# Shaping a minibinder against 7,8-dihydroneopterin aldolase

The target is 7,8-dihydroneopterin aldolase from Prevotella, an enzyme of folate synthesis.

Target sequence: MQLKESWIELDNLRFNACHGVLPQERLTGGEFTVSLKAKYDISRAMLSDNVEETISYAEIFKIVNREMLNPSYLLENLAGRIGESIFREIEGVSELMIKVSKVNPPMGAQCDGAAVSVYLINDKTP

The starting design is a helical minibinder of 72 residues: NRMLESIIRLLRHQKQQIRESGEPERWYRMAQNVAEVARDEIAKGLPEYEEEYREIRRLIREVEEEYRRAQQ

Folding the sequences together gives this model.
């Protein structure tokens, strides 16, 4: 058996945060979710069952939580910041898929939310 | 500092929601996530933000008190 590729996923992390262009969005905040998939070679952890041979879900969450509390006007900017911070602070992540959703956005449309999804490649990994 | 202002606004809102929403555990968990980042920012100890740090510490304490009351 050969591992071809592997992804570590966090689904629908929930946050109360102050992103948006409208003053009331920044003042009262809103509800957001973040989903991400981090490409990381888990082949050693698959064999060893050693926690030190994979990346920490808690470390990824801590990064995302910090970025969510730094306000952005745009979800696009927020998604980029999250990606940049993960690549910088977590070794061995080669690619990221990130979806940032604002739940019940104030745009008058009848929808459950609005989101930005990005697929990012680490081009600064040493 | 926009991050410190955001933390203050969120903690105030979350404190109110713990008291009023009927979902005190949900709002308390959100406040705990904010408090974790807040403590890291306070640890930087920058003198220009001493008033914000003081307000944030007070709000974290008030959130804990509101949650305790909601469990009684």
């Amino acid at each position: 058996m050969q591992l071809k590729e592997s992804w570590i996923e966090l689904d629908n992390l929930r946050f109360n945060a102050c992103h948006g262009v409208l003053p009331q969005e920044r003042l009262t905040g809103g509800e957001f979710t973040v989903s991400l998939k981090a490409k990381y070679d888990i082949s050693r952890a698959m064999l060893s069952d050693n926690v030190e041979e994979t990346i920490s879900y808690a470390e990824i969450f801590k990064i995302v939580n910090r970025e969510m509390l730094n306000p952005s006007y745009l979800l696009e900017n927020l998604a980029g910041r999250i990606g940049e911070s993960i690549f910088r602070e977590i070794e061995g992540v080669s690619e990221l898929m990130i979806k940032v959703s604002k739940v019940n956005p104030p745009m008058g449309a009848q929808c459950d939310g609005a989101a930005v999804s990005v697929y990012l490649i680490n081009d600064k990994t040493p | 500092n926009r991050m410190l202002e955001s933390i203050i606004r969120l903690l105030r809102h979350q404190k109110q929601q713990i008291r009023e929403s009927g979902e005190p555990e949900r709002w308390y968990r959100m406040a705990q996530n904010v408090a974790e980042v807040a403590r890291d920012e306070i640890a930087k100890g920058l003198p220009e933000y001493e008033e914000e740090y003081r307000e944030i510490r007070r709000l974290i304490r008030e959130v804990e008190e509101e949650y305790r009351r909601a469990q009684q």

The site on the target includes a strand from Arg14 to Ala17, the following Cys18, part of the stretch from Arg26 to Glu31, and a helix face from Phe61 to Leu69 that leads into a loop carrying Pro71. All structures and binding outcomes here are computed, not measured.

Each mutant is compared with the parent, the best design so far, and all mutations are in the binder.

## H13K + Q14N

Relative to the starting design, would H13K + Q14N be expected to raise or lower binding? Raise it, most likely. In the binder's first helix, His13 only grazes target Asn16 and Thr28, whereas Lys13 rests against Asn16 and hydrogen bonds to the Thr28 backbone. Shortening residue 14 removes a faint contact with target Asn16. Lysine's reach plausibly explains the gain, though neither mutation is tested alone. Both carry forward.

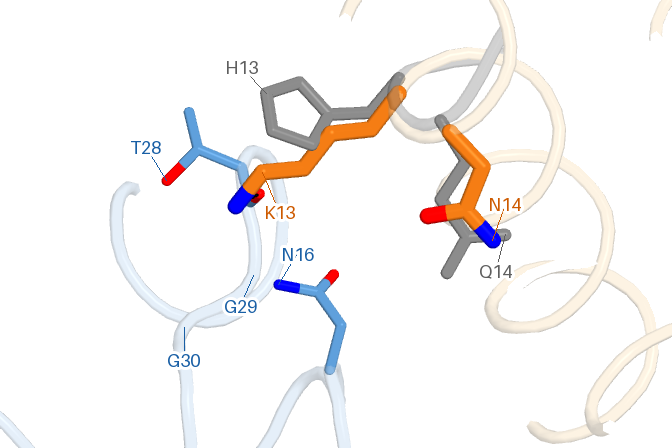
H13K + Q14N near target Asn16 and Thr28, with old side chains gray, new ones orange and target residues blue. Only one of the repeated predictions is pictured each time, with dashes for its possible hydrogen bonds; the text follows the consensus of the predictions, so the two can differ.

## K13Y + R39E

Does K13Y + R39E weaken or strengthen binding? It is predicted to weaken it. The mutant cannot be placed reliably, so its contacts are unknown. Binder Arg39 has no steady partner on the target, making loss of the lysine's bond to target Thr28 the likelier cause.

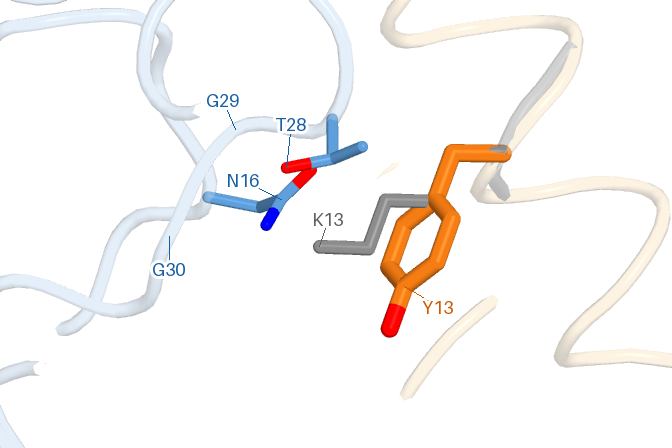
K13Y beside target Asn16 and Thr28.

## R2Y + N33G

Could R2Y + N33G give the binder a tighter hold? No, the modelled hold is far looser, with no dependable placement. In the parent, Arg2 lies against target Pro71 and bonds to its backbone, while Asn33 meets target Phe61 and makes a backbone hydrogen bond with target Asn65. Both sets of contacts are at risk, and glycine may also destabilize the second helix.

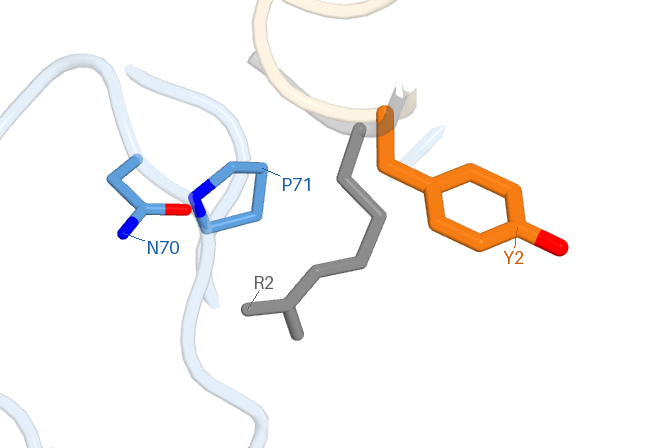
R2Y laid onto the parent's pose, near target Asn70 and Pro71.

## K13Y + W27Y

Does K13Y + W27Y weaken binding? Yes, it is predicted to. Binder Tyr13 still touches target Asn16 but lacks the lysine's bond to target Thr28. On the second helix, the smaller Tyr27 loses the contact that tryptophan makes with target Asn16. Either loss could contribute.

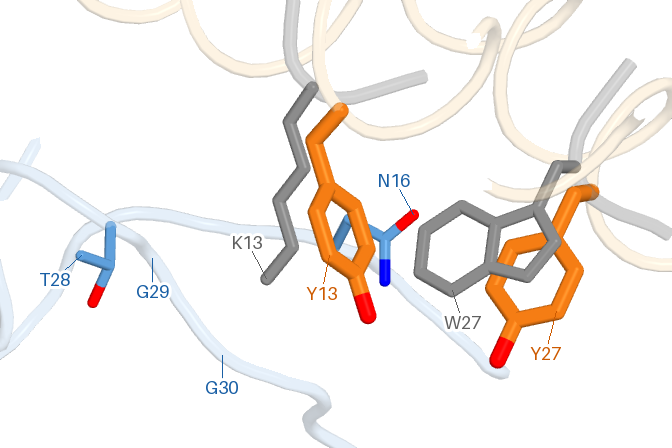
K13Y + W27Y near target Asn16 and Thr28.

## L10G + E36L

Would L10G + E36L be expected to raise or lower binding relative to the parent? Lower it, most likely, and the bound arrangement is uncertain. Binder Leu10 covers target Asn16, Ala17 and Cys18, while binder Glu36 only brushes target Lys62. Removing the leucine side chain probably costs both packing and helix stability.

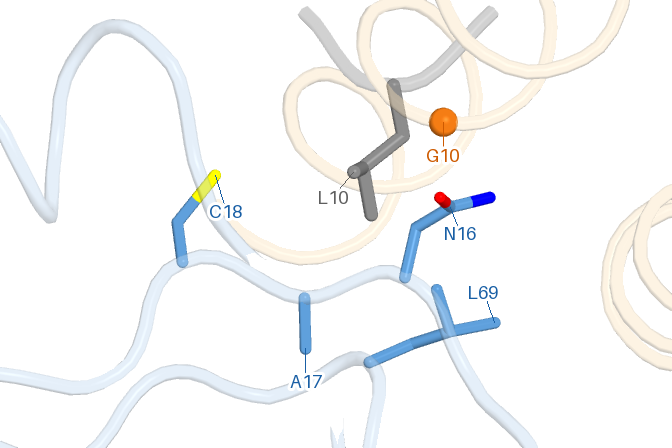
L10G facing target Asn16, Ala17, Cys18 and Leu69.

## L10M + V34A

Does L10M + V34A weaken or strengthen binding? It weakens predicted binding. The contacts do not explain why: binder Met10 keeps the leucine's partners, and Ala34, like valine, meets target Leu69. A more flexible methionine or a smaller alanine may simply fit less snugly.

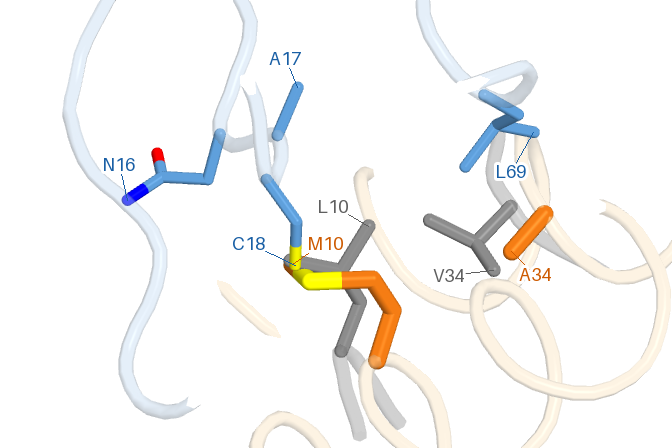
L10M + V34A with target Asn16, Ala17, Cys18 and Leu69.

## R2F + K13L

Could R2F + K13L tighten the binder's hold? No, a much looser hold is predicted, and no trustworthy complex emerges. The parent's Arg2 and Lys13 hydrogen bond to the target backbone at Pro71 and Thr28, respectively. Phenylalanine and leucine side chains cannot donate such bonds, which may account for the drop.

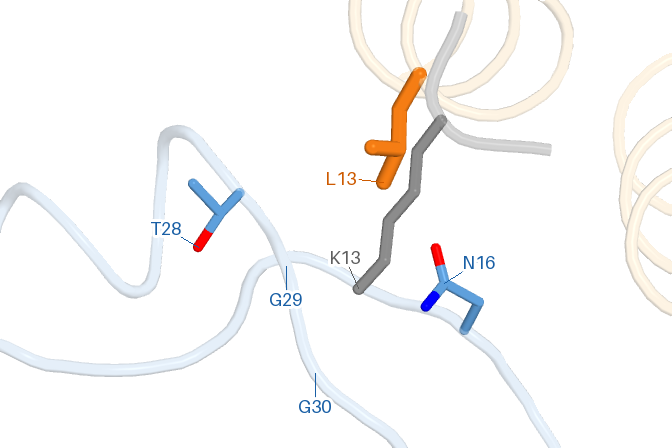
K13L beside target Asn16 and Thr28.

## M3R + K13Y

Does M3R + K13Y weaken binding? Yes, computed binding falls, and the mutant's position is unresolved. Binder Met3 nestles against target Arg66, Leu69 and Asn70, so arginine would bring positive charge near another arginine. Tyrosine again displaces the binder's Lys13, so the blame cannot be assigned.

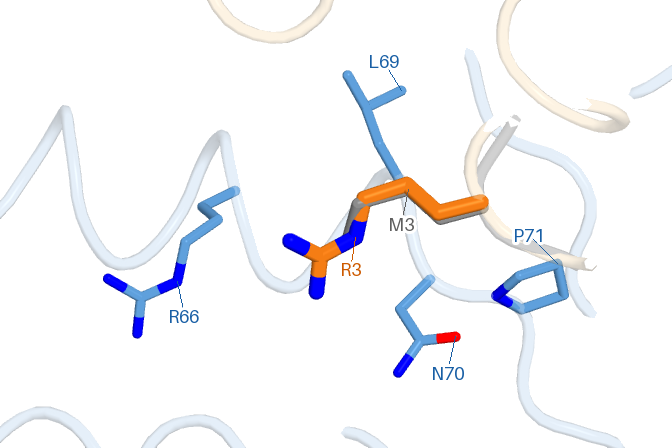
M3R near target Arg66, Leu69 and Asn70.

## N33R + E36A

Would N33R + E36A be expected to raise or lower binding? Lower it sharply, most likely, with no reliable docking. Arginine may be too long for the space that binder Asn33 occupies beside target Phe61 and Asn65. Together with the removal of binder Glu36, it also makes this face more positive near target Lys62.

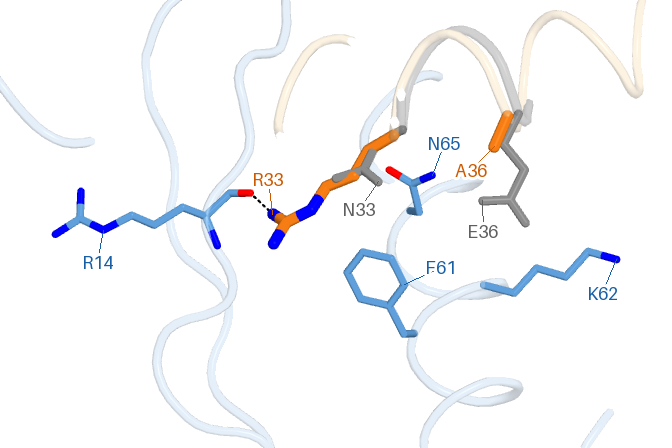
N33R + E36A near target Phe61, Lys62 and Asn65.

## R2Y + N33F

Does R2Y + N33F weaken or strengthen binding? It greatly weakens modelled binding and leaves the geometry in doubt. A bulky ring at binder position 33 might crowd target Phe61 and Asn65. However, R2Y also removes the arginine that bonds to target Pro71, so the two effects cannot be separated.

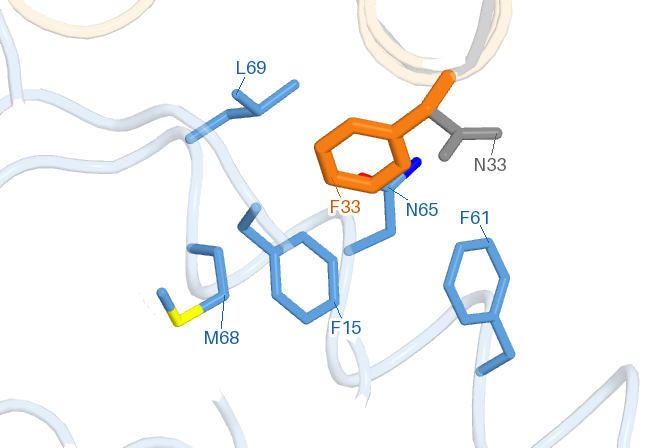
N33F laid onto the parent's pose, near target Phe15, Phe61 and Asn65.

## I7M + M30F

Could I7M + M30F give the binder a tighter hold? Yes, a far tighter hold is predicted. On the binder's second helix, Met30 scarcely reaches target Asn16, but Phe30 presses against target Phe15 and Asn16. Binder residue 7 makes no steady target contact in either form, so the broad, rigid ring is the likelier source of the gain, though it is not tested alone.

Elsewhere, binder Ser6 gains packing with target Cys18 and binder Asn33 with target Asn65, while binder Arg2 lets go of target Pro71. This mutant becomes the parent.

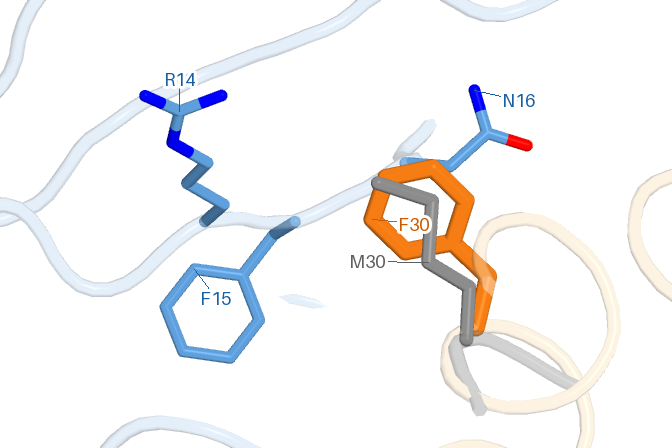
M30F beside target Arg14, Phe15 and Asn16.

## K13R + F30L

Does K13R + F30L weaken binding? Yes, by a wide predicted margin. The local contacts hardly explain it: binder Arg13 bonds to the backbone of target Thr28 and Gly29, and Leu30 lies along target Arg14 to Asn16. However, binder Ser6 loses its contacts with target Cys18 and Leu69, and binder Trp27 leaves target Asn16, suggesting a poorer overall fit.

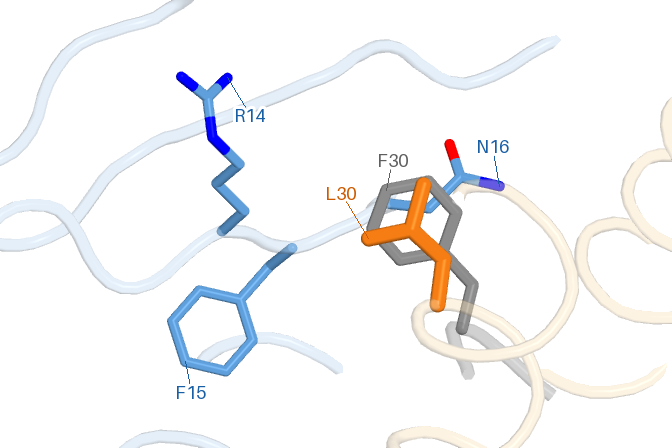
F30L beside target Arg14, Phe15 and Asn16.

## R9W + K13T

Relative to the parent, would R9W + K13T be expected to raise or lower binding? Lower it greatly, most likely. Binder Trp9 leans on target Leu27 as arginine does, but Thr13 loses the bond to target Thr28, presumably because it is too short. A new hydrogen bond from binder Asn14 to target Asn16 does not compensate.

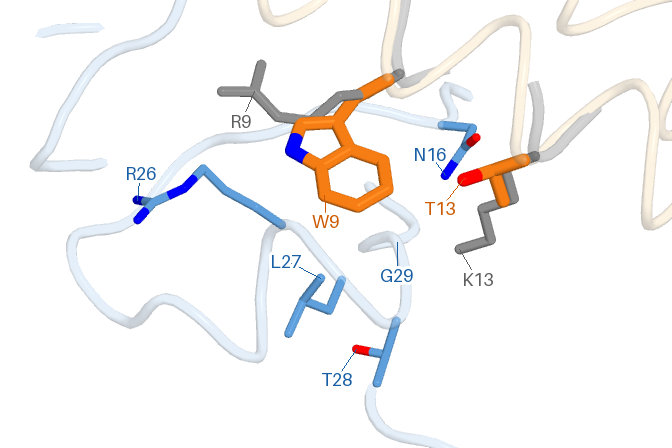
R9W + K13T near target Asn16, Leu27 and Thr28.

## L10Q + A43E

Does L10Q + A43E weaken or strengthen binding? It weakens computed binding severely. Binder Gln10 only skims the target stretch from Asn16 to Cys18 that leucine covers. Binder Ser6 also loses target Cys18, although binder Lys13 gains a bond to target Asn16. Since binder residue 43 has no steady target contact, a polar side chain at position 10 is the main suspect.

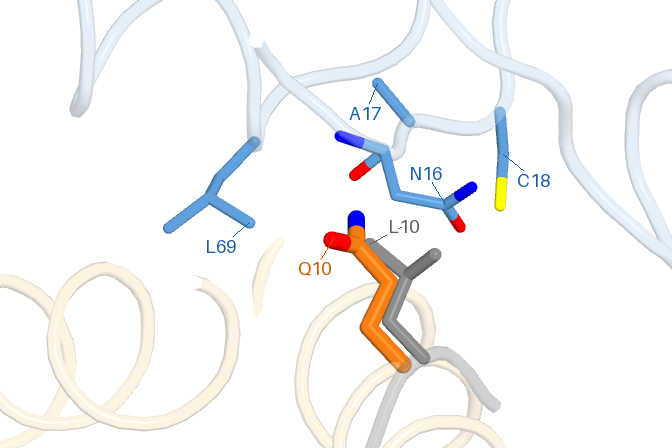
L10Q facing target Asn16, Ala17, Cys18 and Leu69.

## F30L + D40T

Could F30L + D40T tighten the hold? No, the expected hold is far looser. Binder Leu30 makes only glancing contact with the target strand, and Thr40 cannot keep the aspartate's salt bridge to target Lys62. Binder Arg2 returns to target Pro71, but binder Lys13 loses its backbone bond and binder Arg26 approaches the like charge of target Arg14. Both Leu30 mutants thus fare poorly, hinting that leucine cannot stand in for the ring.

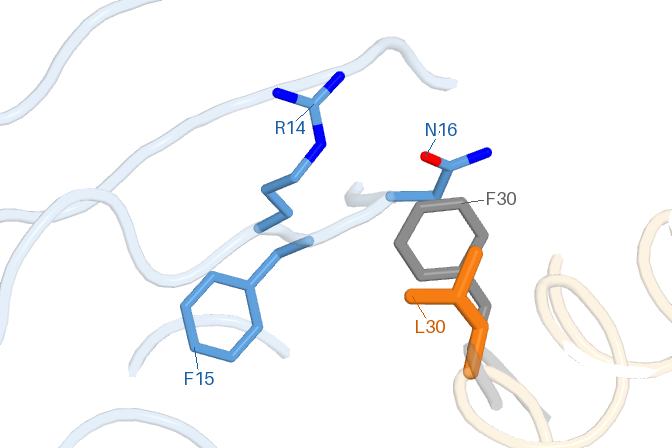
F30L with target Arg14, Phe15 and Asn16.

## N14Q + V34T

Does N14Q + V34T weaken binding? No, it is predicted to strengthen it. The restored binder Gln14, one carbon longer than asparagine, turns a faint touch on target Asn16 into a hydrogen bond. Binder Thr34, shaped much like valine, stays against target Leu69.

Binder Arg2 regains its bond to target Pro71, while binder Ser6 loses contacts with target Leu69 and Pro71. The new hydrogen bonds may explain the gain, but neither mutation can be credited alone. Both carry forward.

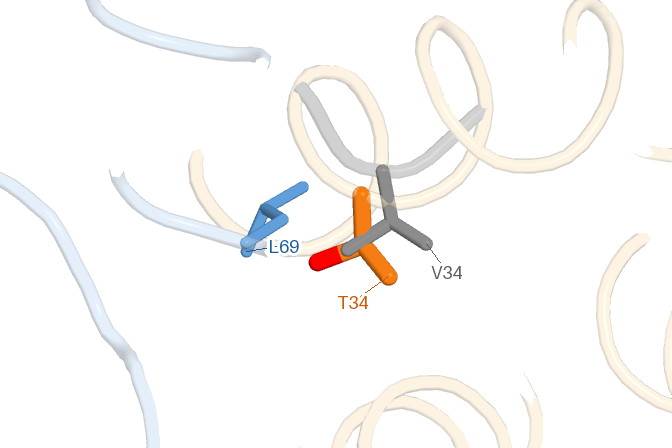
V34T beside target Leu69.

## T34F + V37W

Would T34F + V37W be expected to raise or lower binding? Lower it steeply, most likely, with no convincing bound arrangement. The parent's compact Thr34 sits on target Leu69, and its Val37 on target Asn65, Arg66 and Leu69. Two large rings there would probably wedge the helices apart.

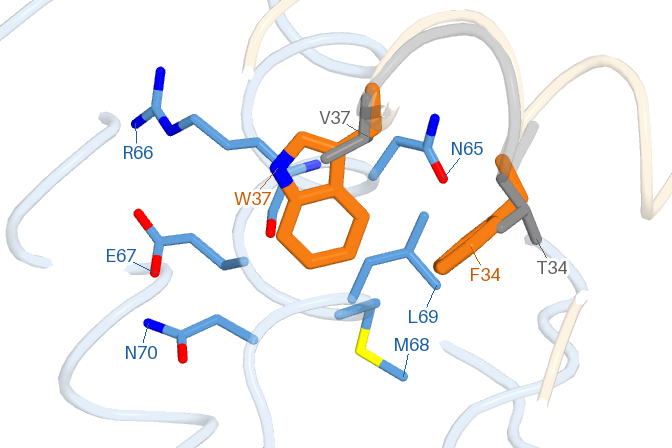
T34F + V37W laid onto the parent's pose, near target Asn65, Arg66 and Leu69.

## F30V + E36G

Does F30V + E36G weaken or strengthen binding? It greatly weakens predicted binding, and the mutant's contacts cannot be read reliably. The parent's Phe30 spans target Arg14, Phe15, Asn16 and Glu31, a surface valine is unlikely to cover. Binder Glu36 only grazes target Lys62 and Asn65, but glycine could loosen its helix.

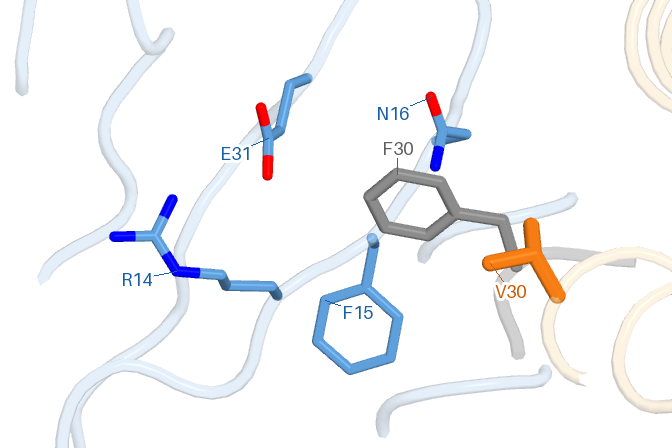
F30V near target Arg14, Phe15, Asn16 and Glu31.

## What this target wants from a binder

The best design comes from the N14Q + V34T mutant. With position 14 back to glutamine, it differs from the start by I7M + H13K + M30F + V34T. Its predicted binding is far better, and its interface is modelled with confidence.

Final sequence: NRMLESMIRLLRKQKQQIRESGEPERWYRFAQNTAEVARDEIAKGLPEYEEEYREIRRLIREVEEEYRRAQQ

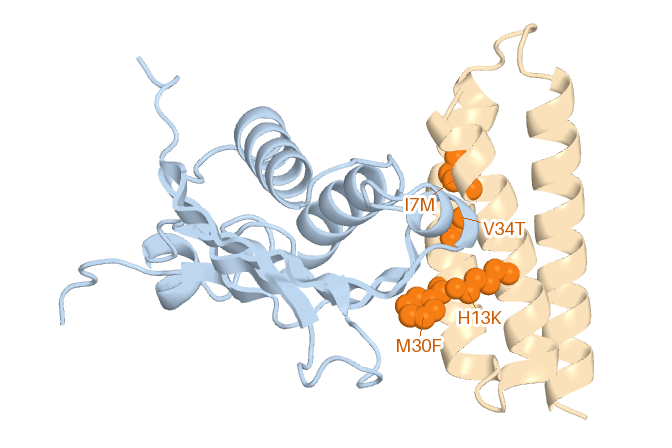
The whole final complex, with the target pale blue, the binder pale orange and side chains that differ from the start as orange spheres.

Because the mutations come in pairs, preferences at single positions are inferences. Along the target strand, the predictions favor leucine at binder position 10 and phenylalanine at 30. Around these they favor long hydrogen bond donors: binder Lys13 for the target Thr28 backbone and, in the final setting, binder Gln14 for target Asn16.

Against the target helix, the predictions favor compact side chains such as the binder's Asn33, Thr34 and Val37, with Met3 covering target Leu69 and Asn70. The remaining contacts pair binder Arg2 with target Pro71, binder Ser6 with target Cys18, binder Arg9 with target Arg26 and Leu27, and binder Arg26 with target Glu31 in a salt bridge.

The predictions disfavor designs that put glycine in the contacting helices, shrink residue 30, make residue 10 polar, replace Lys13, or force bulky side chains into positions 33, 34 and 37.